# Side-chain swaps in a minibinder against a putative pre-16S rRNA nuclease

This site on the putative pre-16S rRNA nuclease of Chloroflexus aurantiacus poses a problem of mixed chemistry. Its largely helical surface puts leucine, isoleucine and methionine beside acidic, basic and neutral polar groups, so a binder must cover greasy patches without burying charges unpartnered.

Target sequence: MNDQIILALDVGERRIGVAISDADARIAAPLTTINAHPPERAIAQIVRLVQERGVSRVVVGLPLTMRGERGPQAEVVQRFADTLSSALSCPVEMFDERLTSVAAEQMLRNLGLKPAKIKAQIDQVAASIILQDYLDARRSNPNRSHELPHSSD

Starting binder sequence: SELKRAIIALKYLRRIARYLFEAEAEARRGNIERAEELMDRALELFDAMAEELAREGRKEDERATRELLSKVYAQRASHYREFRRLVAEVRRR

The predicted pose of the binder on its target:
């Protein structure tokens, strides 16, 4: 299995946004949303997606506060990820999006665009934003991005 | 619309911010060639963002679009100048 298909999850209180990468782990796209409750059913749906799509890694966004603190939602998400990891044979990784999110929001404000209006519309793309941040971060770390890109092509 | 422009910009700016942070970090480590590669990727993303924002603009929004693109290019230039100052500082060491 040389494919590097990565699935990303944006775990919300009621719904989980799902995004998937291409086989080269370069471009993220939204895939679907699923109900977060009951968690056992959500986990089963994710396991099925991982199997059906040949996913090699699952990335779960970690919703830290801007102060870096784990709030109640972060604990819920961590527990969900731990249970999911137990149900999958591929790795599950937590990804902290806080650092680039803060910088990006400041740059957005400098363009005169207001981030508060984005929240209501980003549910469909939130997981793909997380996944694209993750993929870009992997590419800037040379230890992994160049080890396998052409072995199966 | 302003919302659609904000969504477009946010997607690029997250990636830009990461490349800018990493370019600065590599420059401070003395890895200038790598830092310049990362900065080039950030600048390409600024250009791609500007292009997509221009395509989103409409005739009725012409002034607002022009003002937005001016700010995009100003930020692009500012980040590049800051990076060049850093490279020059590192090379004096």
């Amino acid at each position: 299995m040389n494919d590097q298909i990565i699935l990303a999850l944006d775990v919300g209180e009621r719904r989980i946004g799902v995004a998937i990468s291409d086989a080269d782990a370069r471009i993220a796209a939204p895939l679907t949303t699923i109900n977060a409750h009951p968690p056992e059913r959500a986990i089963a749906q994710i396991v099925r997606l991982v199997q059906e799509r040949g996913v090699s890694r699952v990335v779960v966004g970690l919703p830290l506060t801007m102060r870096g603190e784990r709030g109640p939602q972060a604990e819920v998400v961590q527990r969900f990820a731990d249970t999911l990891s137990s149900a999958l044979s591929c790795p599950v990784e937590m990804f902290d999006e806080r650092l680039t999110s803060v910088a990006a929001e400041q740059m957005l404000r400098n363009l005169g665009l207001k981030p508060a209006k984005i929240k209501a519309q980003i549910d469909q793309v939130a997981a793909s934003i997380i996944l694209q941040d993750y993929l870009d971060a992997r590419r800037s770390n040379p230890n992994r991005s160049h080890e396998l890109p052409h072995s199966s092509d | 619309s302003e919302l659609k422009r904000a969504i477009i910009a946010l997607k690029y700016l997250r990636r830009i911010a990461r490349y800018l942070f990493e370019a600065e970090a590599e420059a401070r480590r003395g890895n200038i060639e790598r830092a310049e590669e990362l900065m080039d990727r950030a600048l390409e993303l600024f250009d791609a963002m500007a292009e997509e924002l221009a395509r989103e603009g409409r005739k009725e929004d012409e002034r607002a679009t022009r003002e937005l693109l001016s700010k995009v290019y100003a930020q692009r230039a500012s980040h590049y100048r800051e990076f060049r100052r850093l490279v020059a500082e590192v090379r004096r060491r």

All structures here, and all verdicts on binding, are computed rather than measured.

The binder's first helix makes most of the starting interface, and its third helix leans on target L111. Each variant is built from and compared with the reference, the best design so far.

## L10K + E22R

This pair is predicted to be damaging, so the starting design remains the reference. There, binder L10 only grazes target A104, L108 and I118, while binder E22, farther along helix 1, hydrogen-bonds to target S140. The variant cannot be placed reliably, so a penalty for putting lysine among nonpolar groups is only an inference.

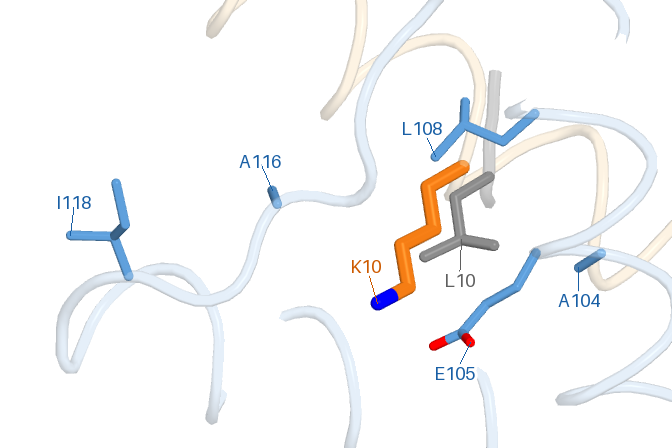
L10K near target A104, L108 and I118, with the old side chain gray, the new one orange and target residues blue. Throughout, dashed lines are the polar contacts of just the one model drawn; the text counts only contacts that most of the models share.

## A6T + L10Y

Together these helix 1 swaps are predicted to be advantageous, and both carry forward. Binder T6 keeps alanine's contacts with target L113 and I118 and adds L108. Binder Y10 rests against target A104, L108, I118 and V125, where leucine made little contact. Both larger side chains plausibly fill space over a hydrophobic patch, though their contributions cannot be separated.

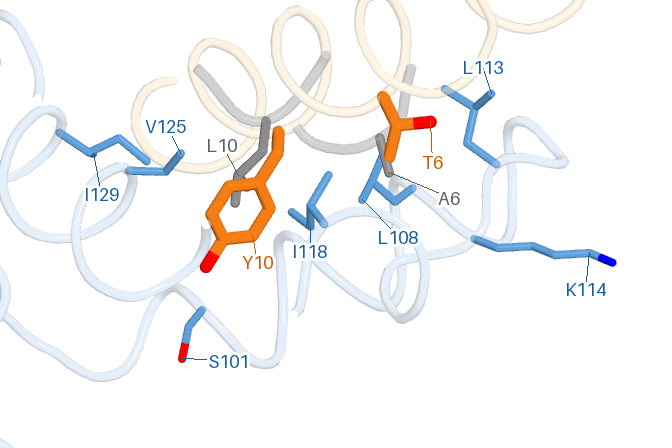
A6T and L10Y with target L108, L113, I118 and V125.

## Y10L + F21P

The variant is predicted to be damaging and is set aside. Leucine at binder position 10 merely brushes the patch that tyrosine covers. Binder P21 gives up phenylalanine's contacts with target M66 and R98, and proline may also disturb helix 1. Either loss could matter.

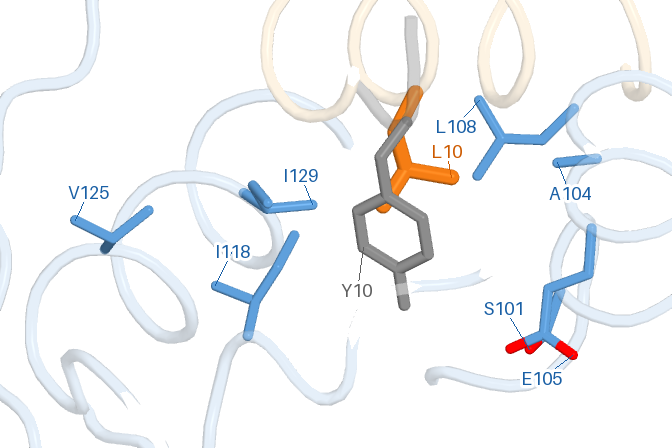
Y10L with target A104, L108, I118 and V125.

## I7N + K71T

These swaps are predicted to be damaging, and the reference stands. Binder I7 lies against target I118, whereas polar asparagine only skims I118 and Q121. On helix 3, binder T71 still meets target L111, but binder L68 loses that contact and binder Q75 loses its hydrogen bond to the target M107 backbone. Poorer nonpolar packing is a plausible cause.

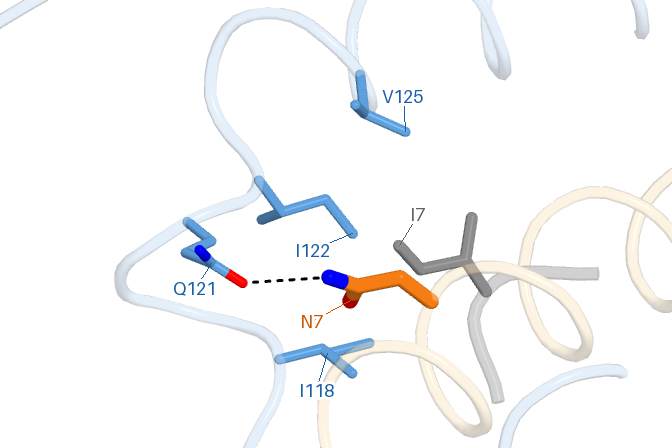
I7N with target I118, Q121, I122 and V125.

## Y10A + F46N

A damaging effect is predicted, so neither swap is kept. Alanine at binder position 10 scarcely reaches target L108 and I118, and nearby binder L3, T6 and I7 each lose some packing. Binder F46, on helix 2, has only a marginal contact with target M107 to lose. The missing tyrosine ring is a likely cause, though N46 could also affect the binder's fold.

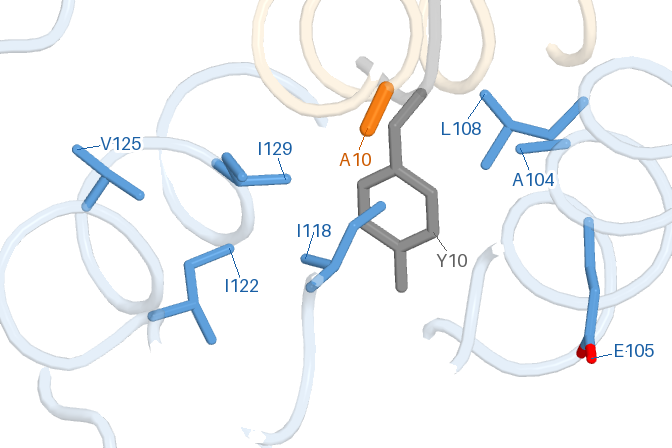
Y10A with target A104, L108, I118 and V125.

## Y10E + R18E

This combination is predicted to be severely damaging and is dropped. In the reference, binder Y10 covers the hydrophobic patch and binder R18 lightly contacts target T100. No dependable complex emerges for the variant. A carboxylate would presumably be costly to bury, and added negative charge may also suit the nearby target aspartates poorly.

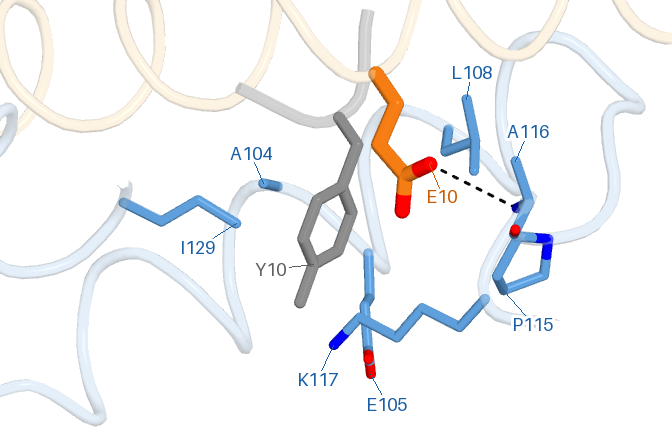
Y10E with target A104, E105, L108 and I129.

## E2D + L3F

The pair is predicted to be tolerated, with binding essentially unchanged, and the reference stays. At the start of helix 1, binder D2 remains peripheral, grazing target L113. Binder F3 keeps leucine's contact with target I118 and adds Q121, but the extra contact brings no evident benefit.

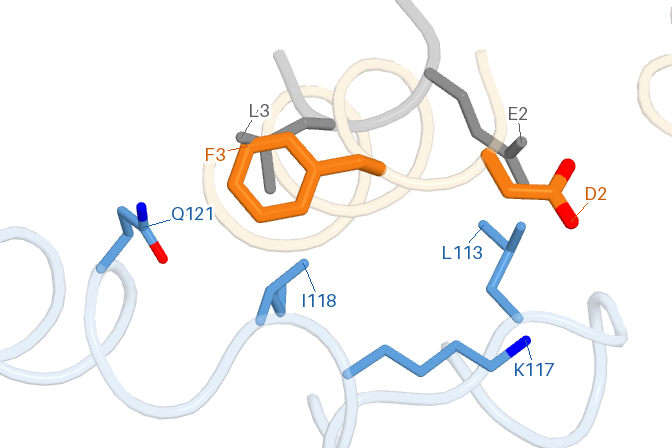
E2D and L3F with target L113, K117, I118 and Q121.

## F21Y + K71E

These swaps are predicted to be tolerated but neutral, and are not adopted. The ring at binder position 21 moves from target M66 and R98 to L99. Binder E71 still lies on target L111 despite the reversed charge, suggesting a contact made by the side chain's carbon atoms. Binder L68 and Q75 lose the contacts they also lose in I7N + K71T, which hints that I7N is the costlier swap in that earlier pair.

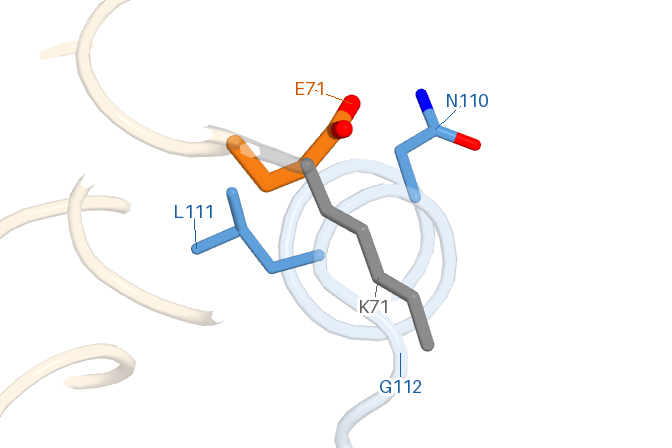
K71E with target N110, L111 and G112.

## Y10R + E24R

The prediction is strongly damaging, and the reference is retained. Binder E24 has no persistent target contact to give up, whereas binder Y10 sits among nonpolar target residues. Arginine's charge probably fits that setting poorly, but the variant's placement is too uncertain to show new contacts.

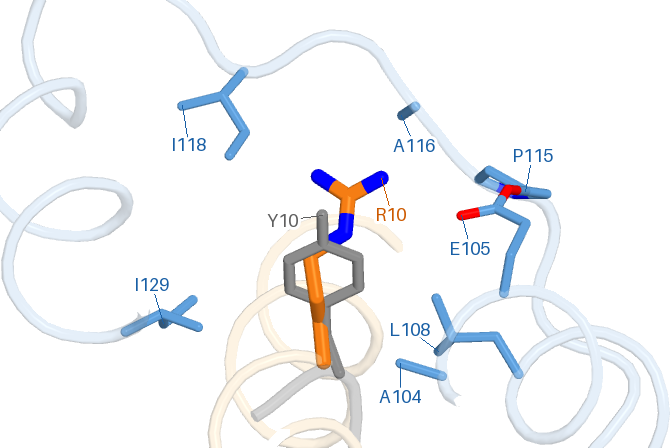
Y10R with target A104, L108, I118 and I129.

## E2D + A17P

This variant is predicted to be tolerated, about level with the reference, which it does not replace. Binder D2 again just brushes target L113. Binder P17 settles against target A103 and M107, which alanine only grazes. Closer packing might offset the usual cost of proline within a helix.

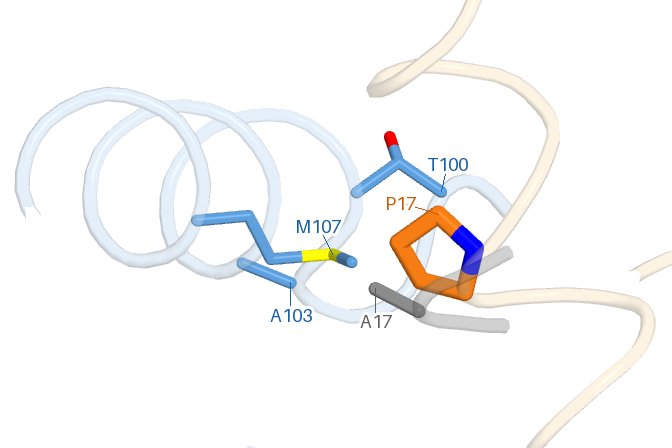
A17P with target T100, A103 and M107.

## I7L + E22T

The pair is predicted to be highly advantageous and becomes the reference. Binder L7 meets target Q121 in place of I118. Binder E22 has no lasting target contact in the outgoing reference, whereas T22 both touches and hydrogen-bonds to target S140. Between them, binder R14 gains a salt bridge to target D133, binder R15 meets target Q132, and binder A17 meets target T100. Helix 1 may therefore seat better along its length, although neither swap can be credited alone.

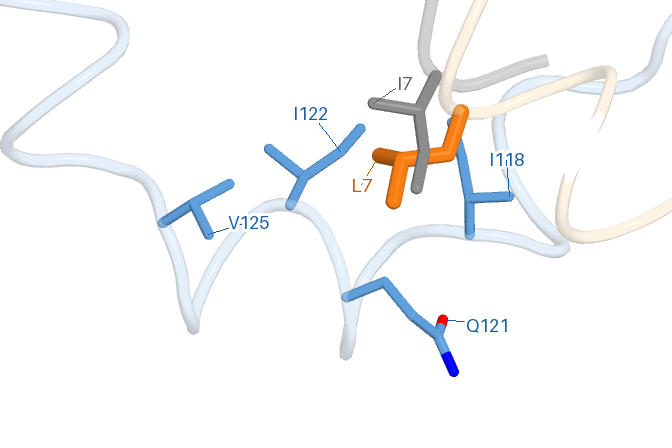
I7L with target I118, Q121, I122 and V125.

## Y10F + R15Y

These swaps are predicted to be severely damaging and are discarded. Binder F10 retains target A104, L108 and I122 but lacks tyrosine's contacts with I118 and I129. Binder Y15 lies against target D133, forfeiting arginine's salt bridge to D136 and its contact with Q132. The lost hydroxyl, the lost charge or both may be responsible.

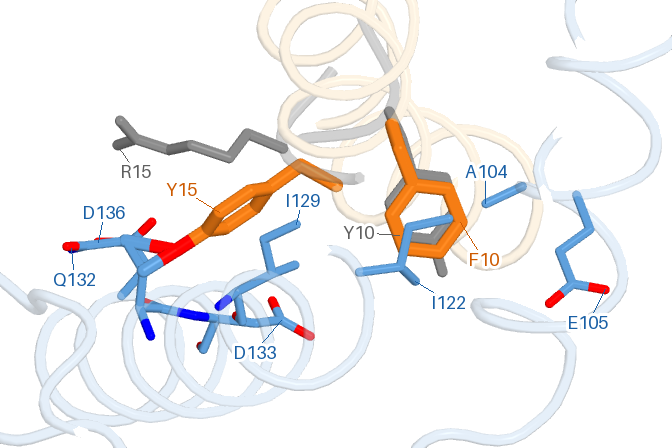
Y10F and R15Y with target A104, I122, I129, Q132, D133 and D136.

## T6A + Y10L

Restoring these two starting residues is predicted to be strongly damaging, so binder T6 and Y10 stay. Alanine only skims target L108, L113 and I118, and of tyrosine's partners leucine keeps just target I129. The result supports the idea that the larger pair fills this patch, now with binder L7 and T22 present as well.

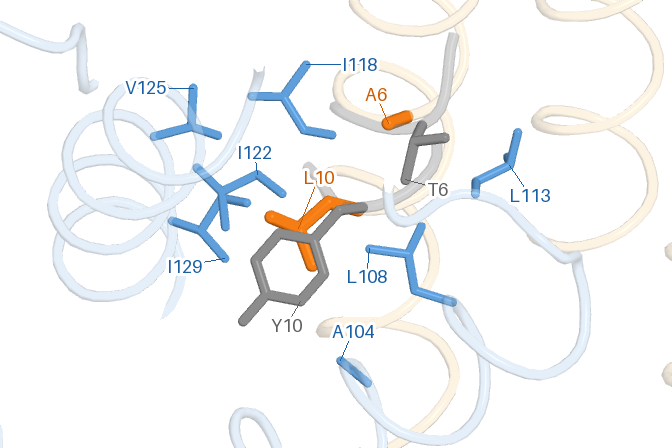
T6A and Y10L with target A104, L108, L113, I118 and I129.

## L20Y + F21L

Predicted binding hardly moves, so the pair is tolerated but not carried forward. Binder L20 only grazes target M107, and Y20 finds no stable target partner. Binder L21 meets target L99 as phenylalanine does, suggesting that this contact does not need an aromatic ring.

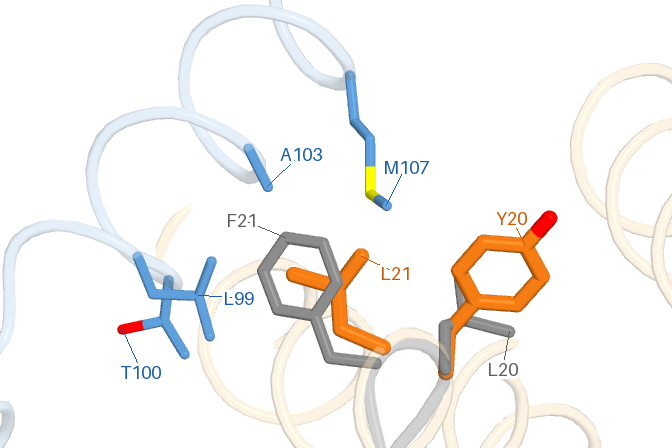
L20Y and F21L with target L99, T100, A103 and M107.

## Y19V + F21W

A severely damaging effect is predicted, leaving the reference in place. Binder Y19 rests on target D136 and hydrogen-bonds to it, whereas valine has no hydroxyl and only brushes S140. Binder W21 loses the contact with target L99, perhaps because of its bulk. Both swaps remove interactions, so the cost cannot be assigned to one.

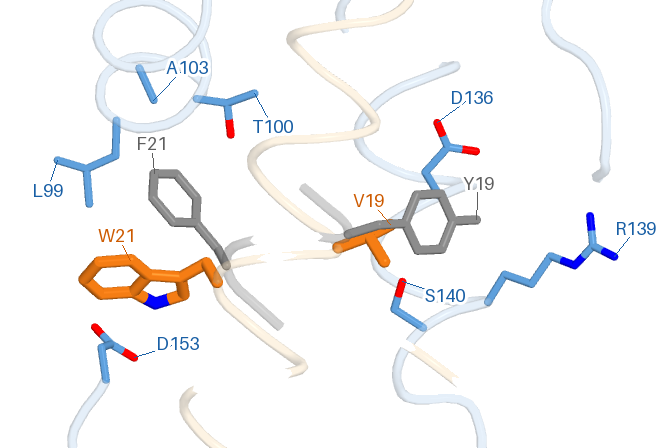
Y19V and F21W with target L99, T100, D136 and S140.

## R15N + R34L

This variant is predicted to be strongly damaging and is not kept. Short, neutral binder N15 scarcely reaches target D133, losing the salt bridge to D136 and the contact with Q132. On helix 2, binder R34 hydrogen-bonds to the backbone of target R139 and S140, which a leucine side chain cannot do. The polar end of the interface probably depends on at least one of these arginines.

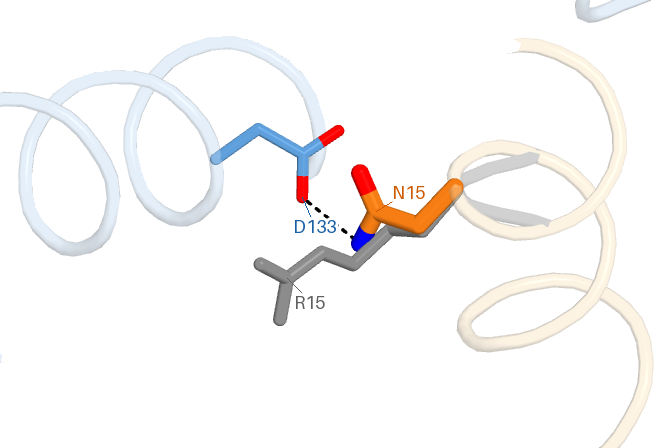
R15N near target D133, with the old binder laid onto the new pose.

## A6T + I7L + L10Y + E22T

The best design overall carries these four swaps. It is predicted to bind far better than the start, and its interface is modelled with confidence.

Final binder sequence: SELKRTLIAYKYLRRIARYLFTAEAEARRGNIERAEELMDRALELFDAMAEELAREGRKEDERATRELLSKVYAQRASHYREFRRLVAEVRRR

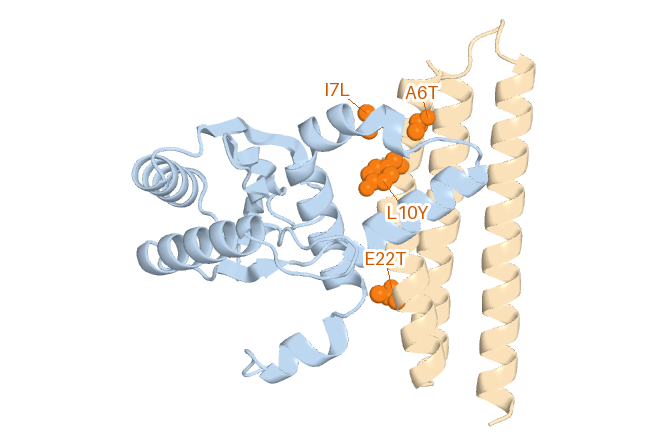
The whole final complex, with the target pale blue, the binder pale orange and side chains that differ from the start as orange spheres.

## What this target wants from a binder

The predictions favor a helix that spans two kinds of surface. Over the hydrophobic patch around target A104, L108 and I118, they favor binder Y10 together with T6, flanked by nonpolar L7 and L13. Every variant that replaces Y10 fares worse, although each also carries a second swap.

Toward the acidic end, they favor long cationic side chains and hydrogen-bond donors. Binder R14, R15 and R18 pair with the carboxylates of target E97, D133 and D136, binder Y19 bonds to target D136, and binder T22 and R34 engage target S140. The large predicted gain comes with L7 and T22 together.

Binder positions 2, 3, 17, 20 and 71 accept the alternatives seen in tolerated variants, and position 21 accepts phenylalanine, tyrosine or leucine. The predictions argue against small or charged residues at position 10 and against removing the polar contacts at 15, 19 and 34. More tentatively, they disfavor asparagine at 7 and proline or tryptophan at 21.